Student: The target is a bacterial arsenate reductase, an enzyme that reduces arsenate to arsenite. The site is a mostly helical surface, and the binder is a nanobody.

Target sequence: MKATIWHNPKCGTSRKTLAILEETPGVEVEVVEYLKTPPSAEKLAQLYKDAGITPQAGLRTRGTDAIERGLPEASDADVLAAMSAEPILIERPLVETDKGVRLCRPQEKVAEIL

Starting binder: EVQLVESGGGLVQPGGSLRLSCAASGFLIHIFGMSWVRQAPGKGLEWIGRIQVGEPPKYNPSLESLVTISRDNSKNTLYLQMNSLRAEDTATYYCARLDYDESSGGYYPAYWGQGTTVTVSS

Backbone model:
Amino acid sequence: MKATIWHNPKCGTSRKTLAILEETPGVEVEVVEYLKTPPSAEKLAQLYKDAGITPQAGLRTRGTDAIERGLPEASDADVLAAMSAEPILIERPLVETDKGVRLCRPQEKVAEIL
Amino acid sequence: EVQLVESGGGLVQPGGSLRLSCAASGFLIHIFGMSWVRQAPGKGLEWIGRIQVGEPPKYNPSLESLVTISRDNSKNTLYLQMNSLRAEDTATYYCARLDYDESSGGYYPAYWGQGTTVTVSS
Repeated sequence: MKATIWHNPKCGTSRKTLAILEETPGVEVEVVEYLKTPPSAEKLAQLYKDAGITPQAGLRTRGTDAIERGLPEASDADVLAAMSAEPILIERPLVETDKGVRLCRPQEKVAEIL
Repeated sequence: EVQLVESGGGLVQPGGSLRLSCAASGFLIHIFGMSWVRQAPGKGLEWIGRIQVGEPPKYNPSLESLVTISRDNSKNTLYLQMNSLRAEDTATYYCARLDYDESSGGYYPAYWGQGTTVTVSS
């Protein structure tokens, strides 16, 4: 089974989620450091759709200016464009497998797609 | 189908050591936080400690010098090592899986085993 994680090595939840994937037998892990390689707005849209959440639910509000900029009230398109331009706005980690996508906060949510 | 089964309890002399096991089924033990809790006869529950991926085990400060929590992911099993046992360590010992409660933002023991009884007596 392939698992892709949009990873921030400085984030505790992201590291714990990666450790779970690496310790799960039969999982091949692809690590994308999204702050270095920002996903496109189109890729983010696909990820949130497959996760069953809105782009607004994927905003990192703590430690960013997302709320002050009105992004939780903005359109999907505006939120996705902002995230792609400023990937610090993306809540992490997102994980994709052939069973779906989850925003793994907390890390245990990854169990739903393994 | 989540199940937890504790074993390894019994009679032990004061100053002795004992290792308890908690066999998990229906989930992979490395994914979730796991906890040990005990209940002495006629008393309330007392938290012993927890283990979670990416963190060292955490312990009740009053027990920290006496206990060690570990797990073997290949056996899907949680362990509690207890040393220098005293009469007051007589209790039923439970393992629990910790689930996240979104409304409180915290973890709670959602699934429990039936417990294993430890008696410390000469």

How do they meet?

Tutor: Every structure and binding outcome here is a computational prediction, not a measurement. Numbering runs sequentially along each chain, with no antibody scheme.

In the binder's first recognition loop, CDR1, His30 lies against target Ile20, Glu23 and Thr24, while Ile31 and Phe32 both reach target Glu108. In CDR2, Val53 and Glu55 meet target Lys16. In CDR3, Tyr100 rests on target Pro106, and Tyr107 on target Glu108. Each mutant is made from and compared with the best design so far, the incumbent.

Student: Can you tell me whether Gln52 to Ser with Pro57 to Ile, both in CDR2, improves affinity?

Tutor: Yes, predicted affinity improves, and this mutant becomes the incumbent. Gln52 only grazes target Lys16, Gln107 and Glu108, and Ser52 makes no lasting contact. Neither does position 57, before or after. The contacts don't explain the gain, and neither mutation can be credited alone.

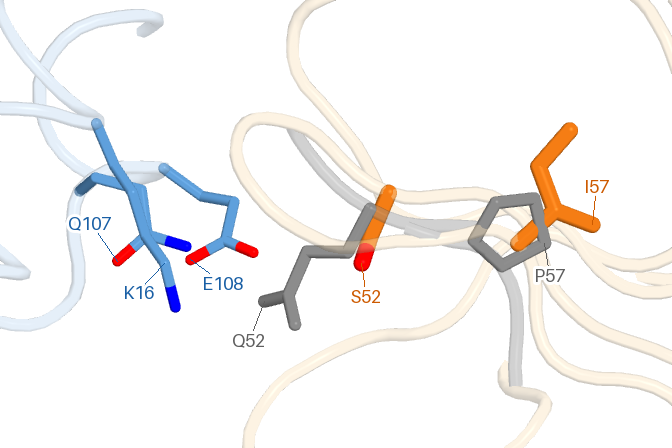
Gln52 to Ser and Pro57 to Ile, with old side chains gray, new ones orange, and target Lys16, Gln107 and Glu108 blue. The close-ups each come from a single predicted structure, whose polar contacts are dashed; only those that persist from model to model count as bonds in the text.

Student: After His30 to Glu and Glu55 to Asp, does the binder bind more or less avidly?

Tutor: Far less avidly, the prediction suggests. His30 hydrogen-bonds to target Thr24 and the backbone of Ile20, while Glu55 forms a salt bridge with target Lys16. The mutant cannot be placed reliably, so its contacts are unknown. Plausibly Glu30 is repelled by target Glu23, and the shorter Asp55 reaches the lysine poorly.

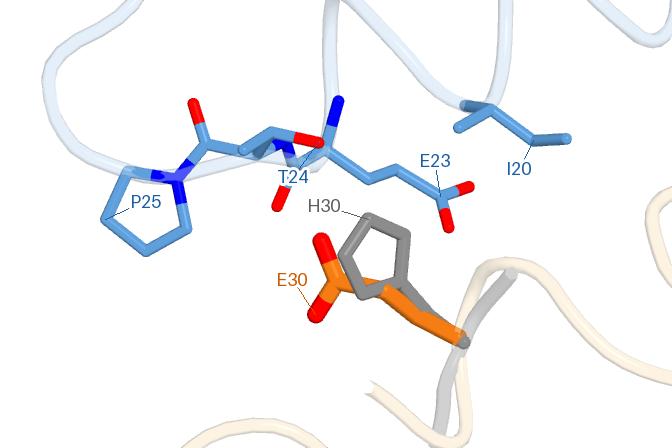
His30 to Glu, overlaid on the incumbent's pose, with target Ile20, Glu23 and Thr24.

Student: Does Ile31 to Val make it bind better?

Tutor: No, it is predicted to bind much worse. Ile31 spans target Ile20, Glu108 and Ala111, and valine touches the same residues with one carbon fewer. Elsewhere, binder Phe32 loses its contact with target Ala111, and binder Val53 trades target Lys16 for Ala19. The smaller side chain may underfill the space and let its neighbours shift.

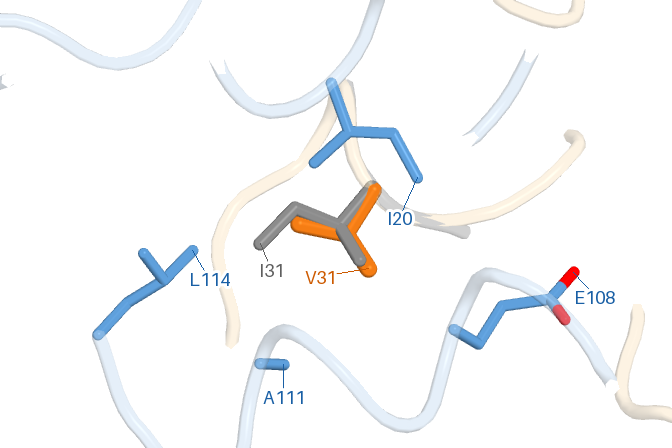
Ile31 to Val, with target Ile20, Glu108, Ala111 and Leu114.

Student: Is His30 to Leu favourable or unfavourable for binding?

Tutor: Unfavourable, as modelled. Leucine still lies against target Ile20 and Glu23, but leaves Thr24 and makes none of histidine's hydrogen bonds. Its side chain has no polar atoms, which suggests that bulk alone is insufficient here.

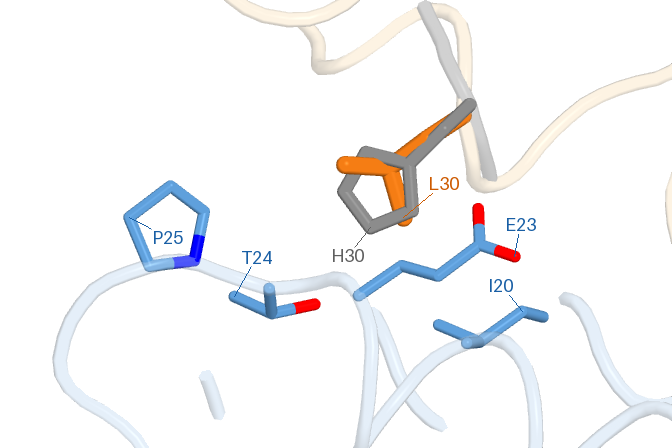
His30 to Leu, with target Ile20, Glu23 and Thr24.

Student: Which label fits Val53 to Trp: beneficial, detrimental or neutral?

Tutor: Strongly detrimental in the prediction. The incumbent's Val53 nestles against target Lys16 and Ile20. Tryptophan keeps only Lys16, and binder Phe32 comes away from target Ala111. The large indole ring probably cannot fit where the compact valine sits.

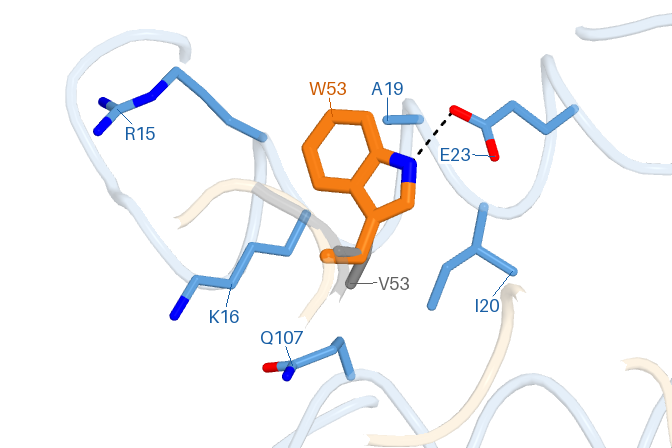
Val53 to Trp, with target residues including Lys16, Ala19 and Ile20.

Student: Does Gly54 to Gln in CDR2, together with Tyr107 to Phe, improve affinity?

Tutor: No, computed affinity drops sharply. Gly54 only brushes target Lys16, whereas glutamine reaches target Ala19. Phe107 stays against target Glu108 but lacks the hydroxyl that hydrogen-bonds to it. That missing bond is a plausible cause, though the pairing leaves the blame unsettled.

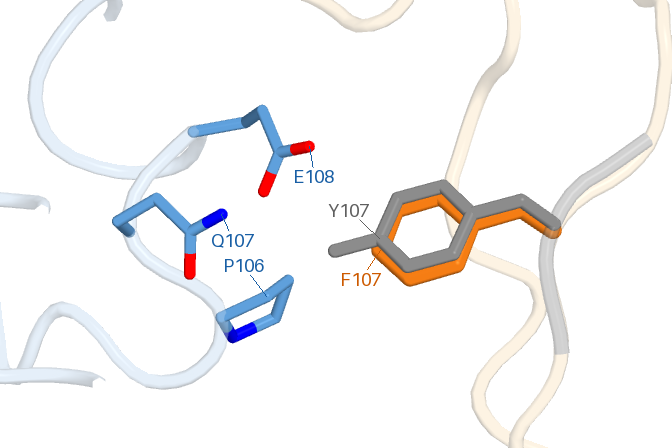
Tyr107 to Phe, with target Pro106, Gln107 and Glu108.

Student: With Gly54 to Pro and Glu55 to His, is binding more or less avid?

Tutor: Much less avid, by prediction. Proline settles against target Lys16 and Ala19, but His55 has no stable contact, so the salt bridge to Lys16 disappears. Binder Val53 loses that lysine too. A mostly uncharged histidine is a poor substitute for a carboxylate, and proline may also distort the loop.

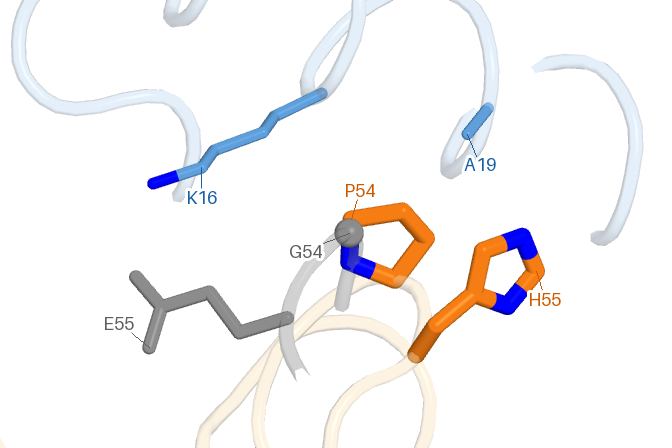
Gly54 to Pro and Glu55 to His, with target Lys16 and Ala19.

Student: Does the binder do better with Tyr100 to Arg?

Tutor: No, it is expected to bind far worse. Tyrosine rests on target Pro106, a common pairing of rings, while arginine finds no steady partner. Binder Glu55 also loses its salt bridge, binder Tyr107 its hydrogen bond, and binder Phe32 its contact with target Ala111. Putting a flexible, charged chain here seems to unsettle the wider interface.

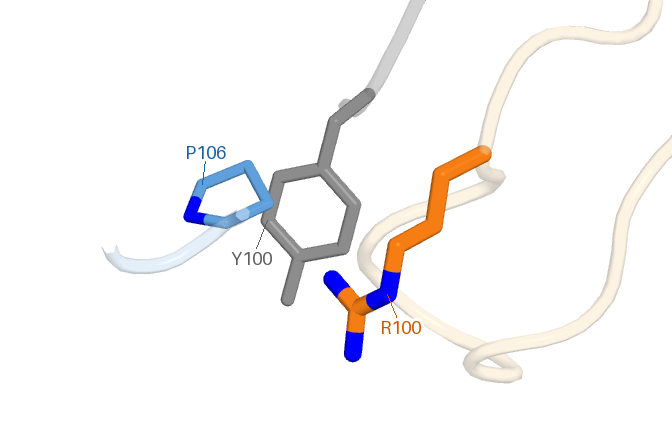
Tyr100 to Arg, with target Pro106.

Student: State whether Tyr107 to Trp is favourable or unfavourable.

Tutor: Highly unfavourable in the model. Like tyrosine, tryptophan touches and hydrogen-bonds to target Glu108, and it adds target Pro106. Meanwhile, binder Val53 shifts from target Lys16 to Ala19. These contacts don't readily explain so large a loss, although the bigger ring may nudge the binder out of position.

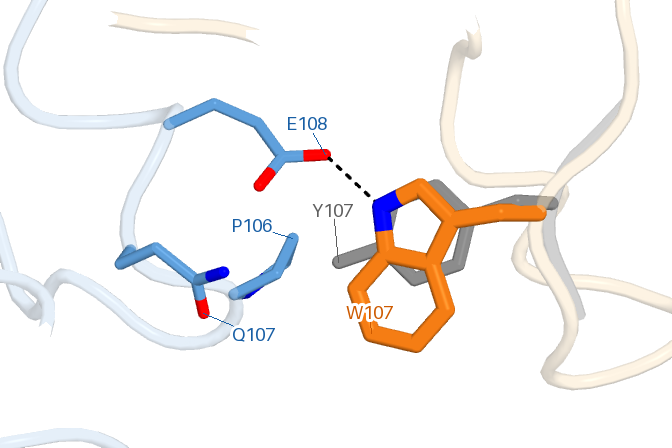
Tyr107 to Trp, with target Pro106, Gln107 and Glu108.

Student: Is Tyr100 to Leu beneficial, detrimental or neutral?

Tutor: Detrimental to predicted binding. Leucine keeps the contact with target Pro106, so no lost partner accounts for it. A flat aromatic face may simply cover proline better than a branched aliphatic chain does.

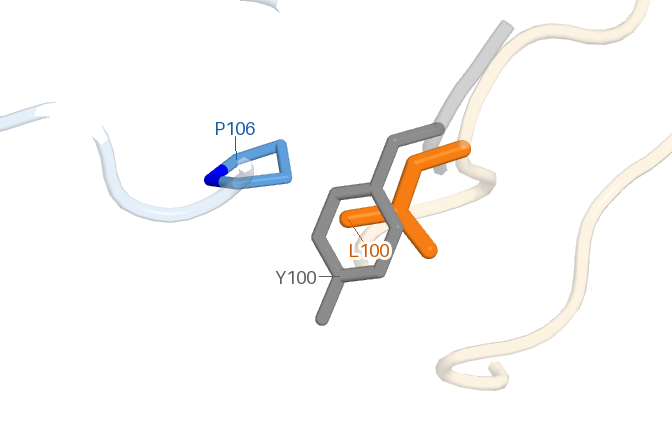
Tyr100 to Leu, with target Pro106.

Student: Can you say whether Ile31 to Pro, with Glu102 to Ser in CDR3, improves affinity?

Tutor: No, modelled affinity drops. Pro31 retains target Ile20, Glu108 and Ala111, but binder Val53 loses target Lys16. Glu102 only skims target Lys109, and serine makes no lasting contact. Proline may fill isoleucine's space poorly or strain CDR1, but its effect cannot be separated from serine's.

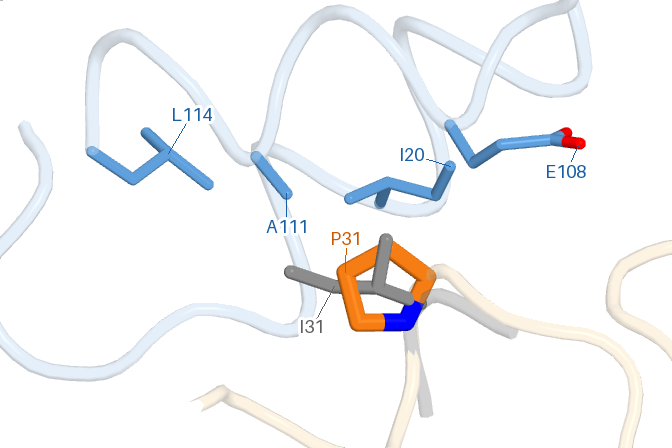
Ile31 to Pro, with target Ile20, Glu108, Ala111 and Leu114.

Student: After Lys58 to Gln in CDR2, does the binder hold on more or less avidly?

Tutor: More avidly, the prediction suggests, so Gln58 joins Ser52 and Ile57 in the incumbent. Neither lysine nor glutamine steadily touches the target, so direct contacts offer no explanation. Removing a positive charge might ease the approach to a site bearing lysines, but that is conjecture.

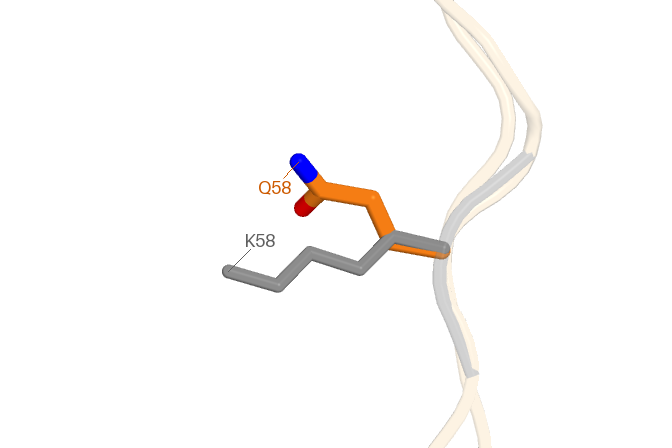
Lys58 to Gln, with no target residue near enough to draw.

Student: Does Glu55 to Pro make binding better?

Tutor: No, predicted binding is much worse. Glutamate both lies along target Lys16 and pairs with its charge, and proline does neither. This single mutation supports the importance of the salt bridge, although proline's rigid backbone could add to the cost.

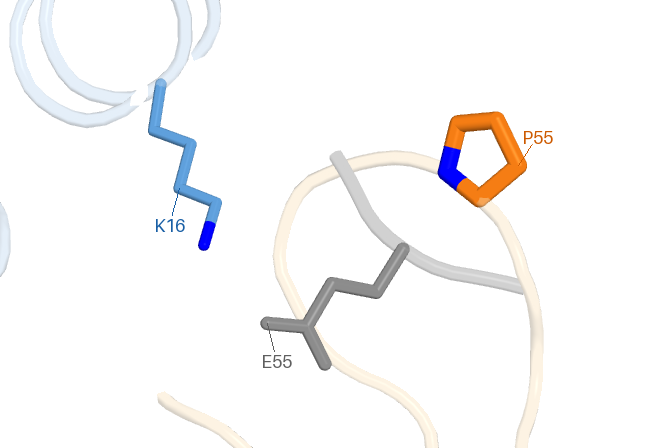
Glu55 to Pro, with target Lys16.

Student: Is Phe32 to Met favourable or unfavourable?

Tutor: Very unfavourable, as computed. Phenylalanine covers target Glu108 and Ala111, whereas methionine keeps only Glu108. Binder Ile31 also loses target Glu108, and binder Val53 loses target Lys16. The rigid ring may brace the surrounding packing in a way that a flexible chain cannot.

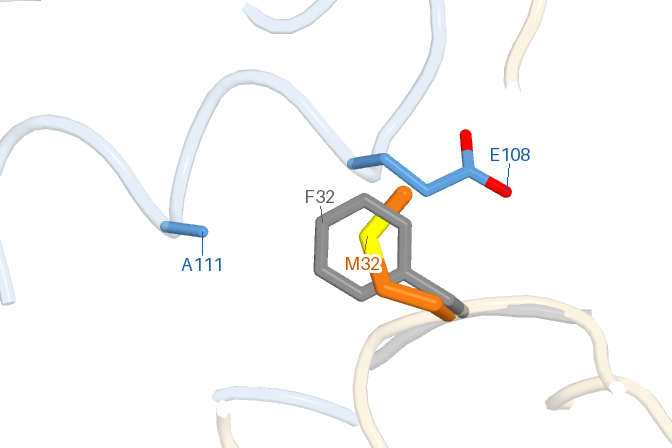
Phe32 to Met, with target Glu108 and Ala111.

Student: Choose a label for His30 to Val with Phe32 to Tyr: beneficial, detrimental or neutral.

Tutor: Detrimental, by a wide predicted margin. Val30 touches target Glu23 and Thr24 but gives up Ile20 and histidine's hydrogen bonds. Tyr32 keeps target Glu108 and loses Ala111, perhaps because the added hydroxyl displaces the ring. Either mutation, or both, could be responsible.

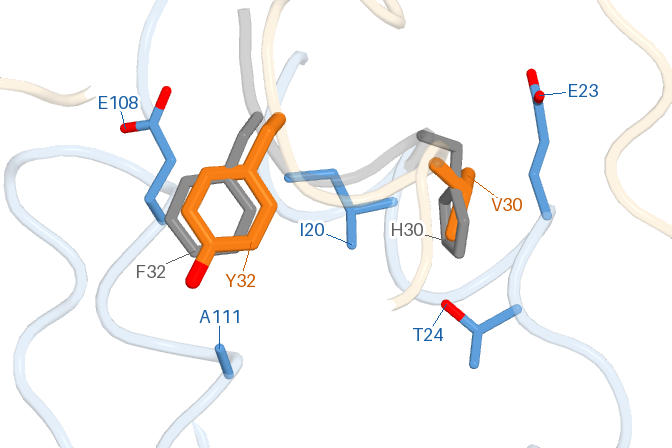
His30 to Val and Phe32 to Tyr, with target Ile20, Glu23, Thr24, Glu108 and Ala111.

Student: Does Glu102 to Arg improve affinity?

Tutor: No, predicted affinity is about steady, and the incumbent stays. In this incumbent, Glu102 forms a salt bridge with target Lys109, while arginine has no stable contact. That bridge apparently contributes little, as often happens when water competes for the charges.

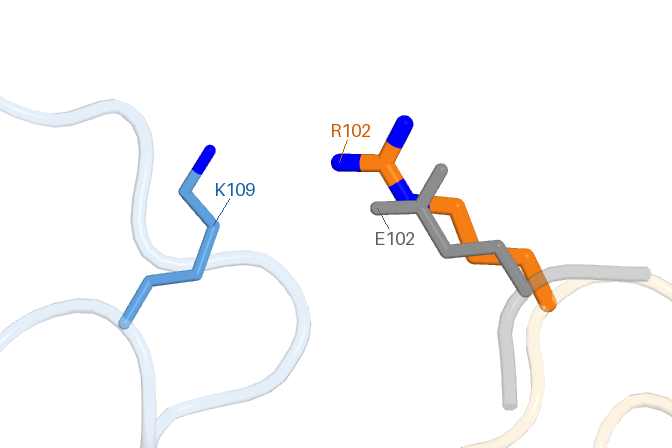
Glu102 to Arg, with target Lys109.

Student: After Gly54 to Leu, is binding more or less avid?

Tutor: More avid, according to the model, and this mutant becomes the incumbent. Where glycine hardly reaches target Lys16, leucine lies across target Arg15, Lys16 and Ala19. Arginine and lysine have hydrocarbon stems beneath their charged tips, and with alanine these probably offer a nonpolar patch. Glutamine and proline also reach Ala19 from here, but each comes with a second mutation that could mask any benefit.

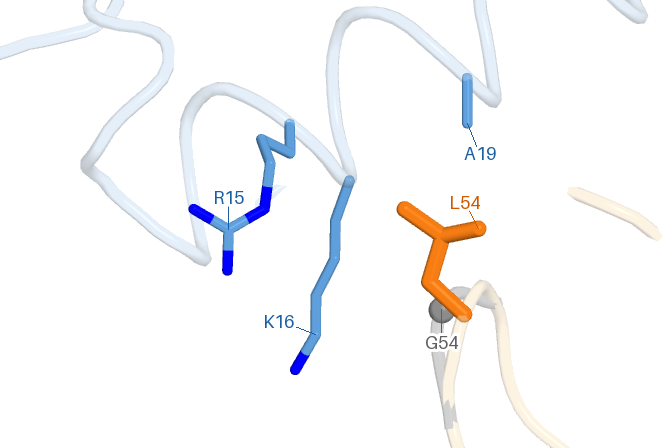
Gly54 to Leu, with target Arg15, Lys16 and Ala19.

Student: Which design is best overall?

Tutor: The one carrying Gln52 to Ser, Gly54 to Leu, Pro57 to Ile and Lys58 to Gln, all in CDR2. It is predicted to bind far better than the start, with a confidently modelled interface.

Final binder: EVQLVESGGGLVQPGGSLRLSCAASGFLIHIFGMSWVRQAPGKGLEWIGRISVLEPIQYNPSLESLVTISRDNSKNTLYLQMNSLRAEDTATYYCARLDYDESSGGYYPAYWGQGTTVTVSS

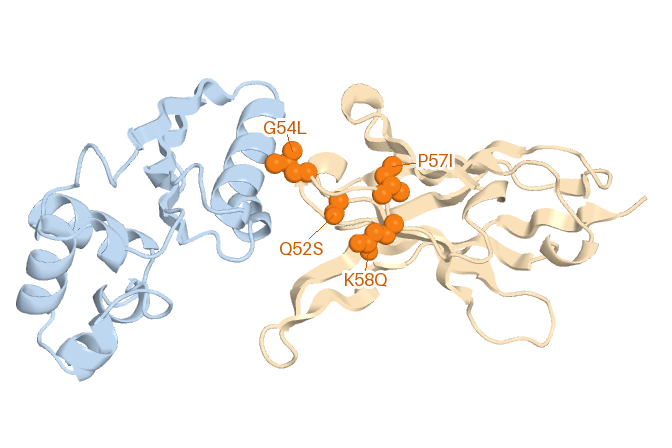
The whole final complex, with the target pale blue, the binder pale orange, and side chains that differ from the start as orange spheres.

Student: What does this target want from a binder?

Tutor: In CDR1, the predictions favour His30 for hydrogen bonds to target Thr24 and the Ile20 backbone, Ile31 to fill the space between target Ile20 and Ala111, and the Phe32 ring over target Glu108 and Ala111.

In CDR2, they favour surrounding target Lys16 with a compact Val53, a nonpolar Leu54 and a negatively charged Glu55. The Ser52 and Ile57 pair is also preferred, as is Gln58, without any steady target contact.

In CDR3, they favour Tyr100 against target Pro106 and Tyr107 hydrogen-bonded to target Glu108, while binder position 102 tolerates a charge reversal.

They argue against shrinking binder Ile31, putting tryptophan at 53 or 107, removing the rings at 32 or 100, and giving up the polar contacts of His30 or Glu55. Keeping the same partners does not ensure the same predicted affinity, so the shape of each side chain appears to matter too.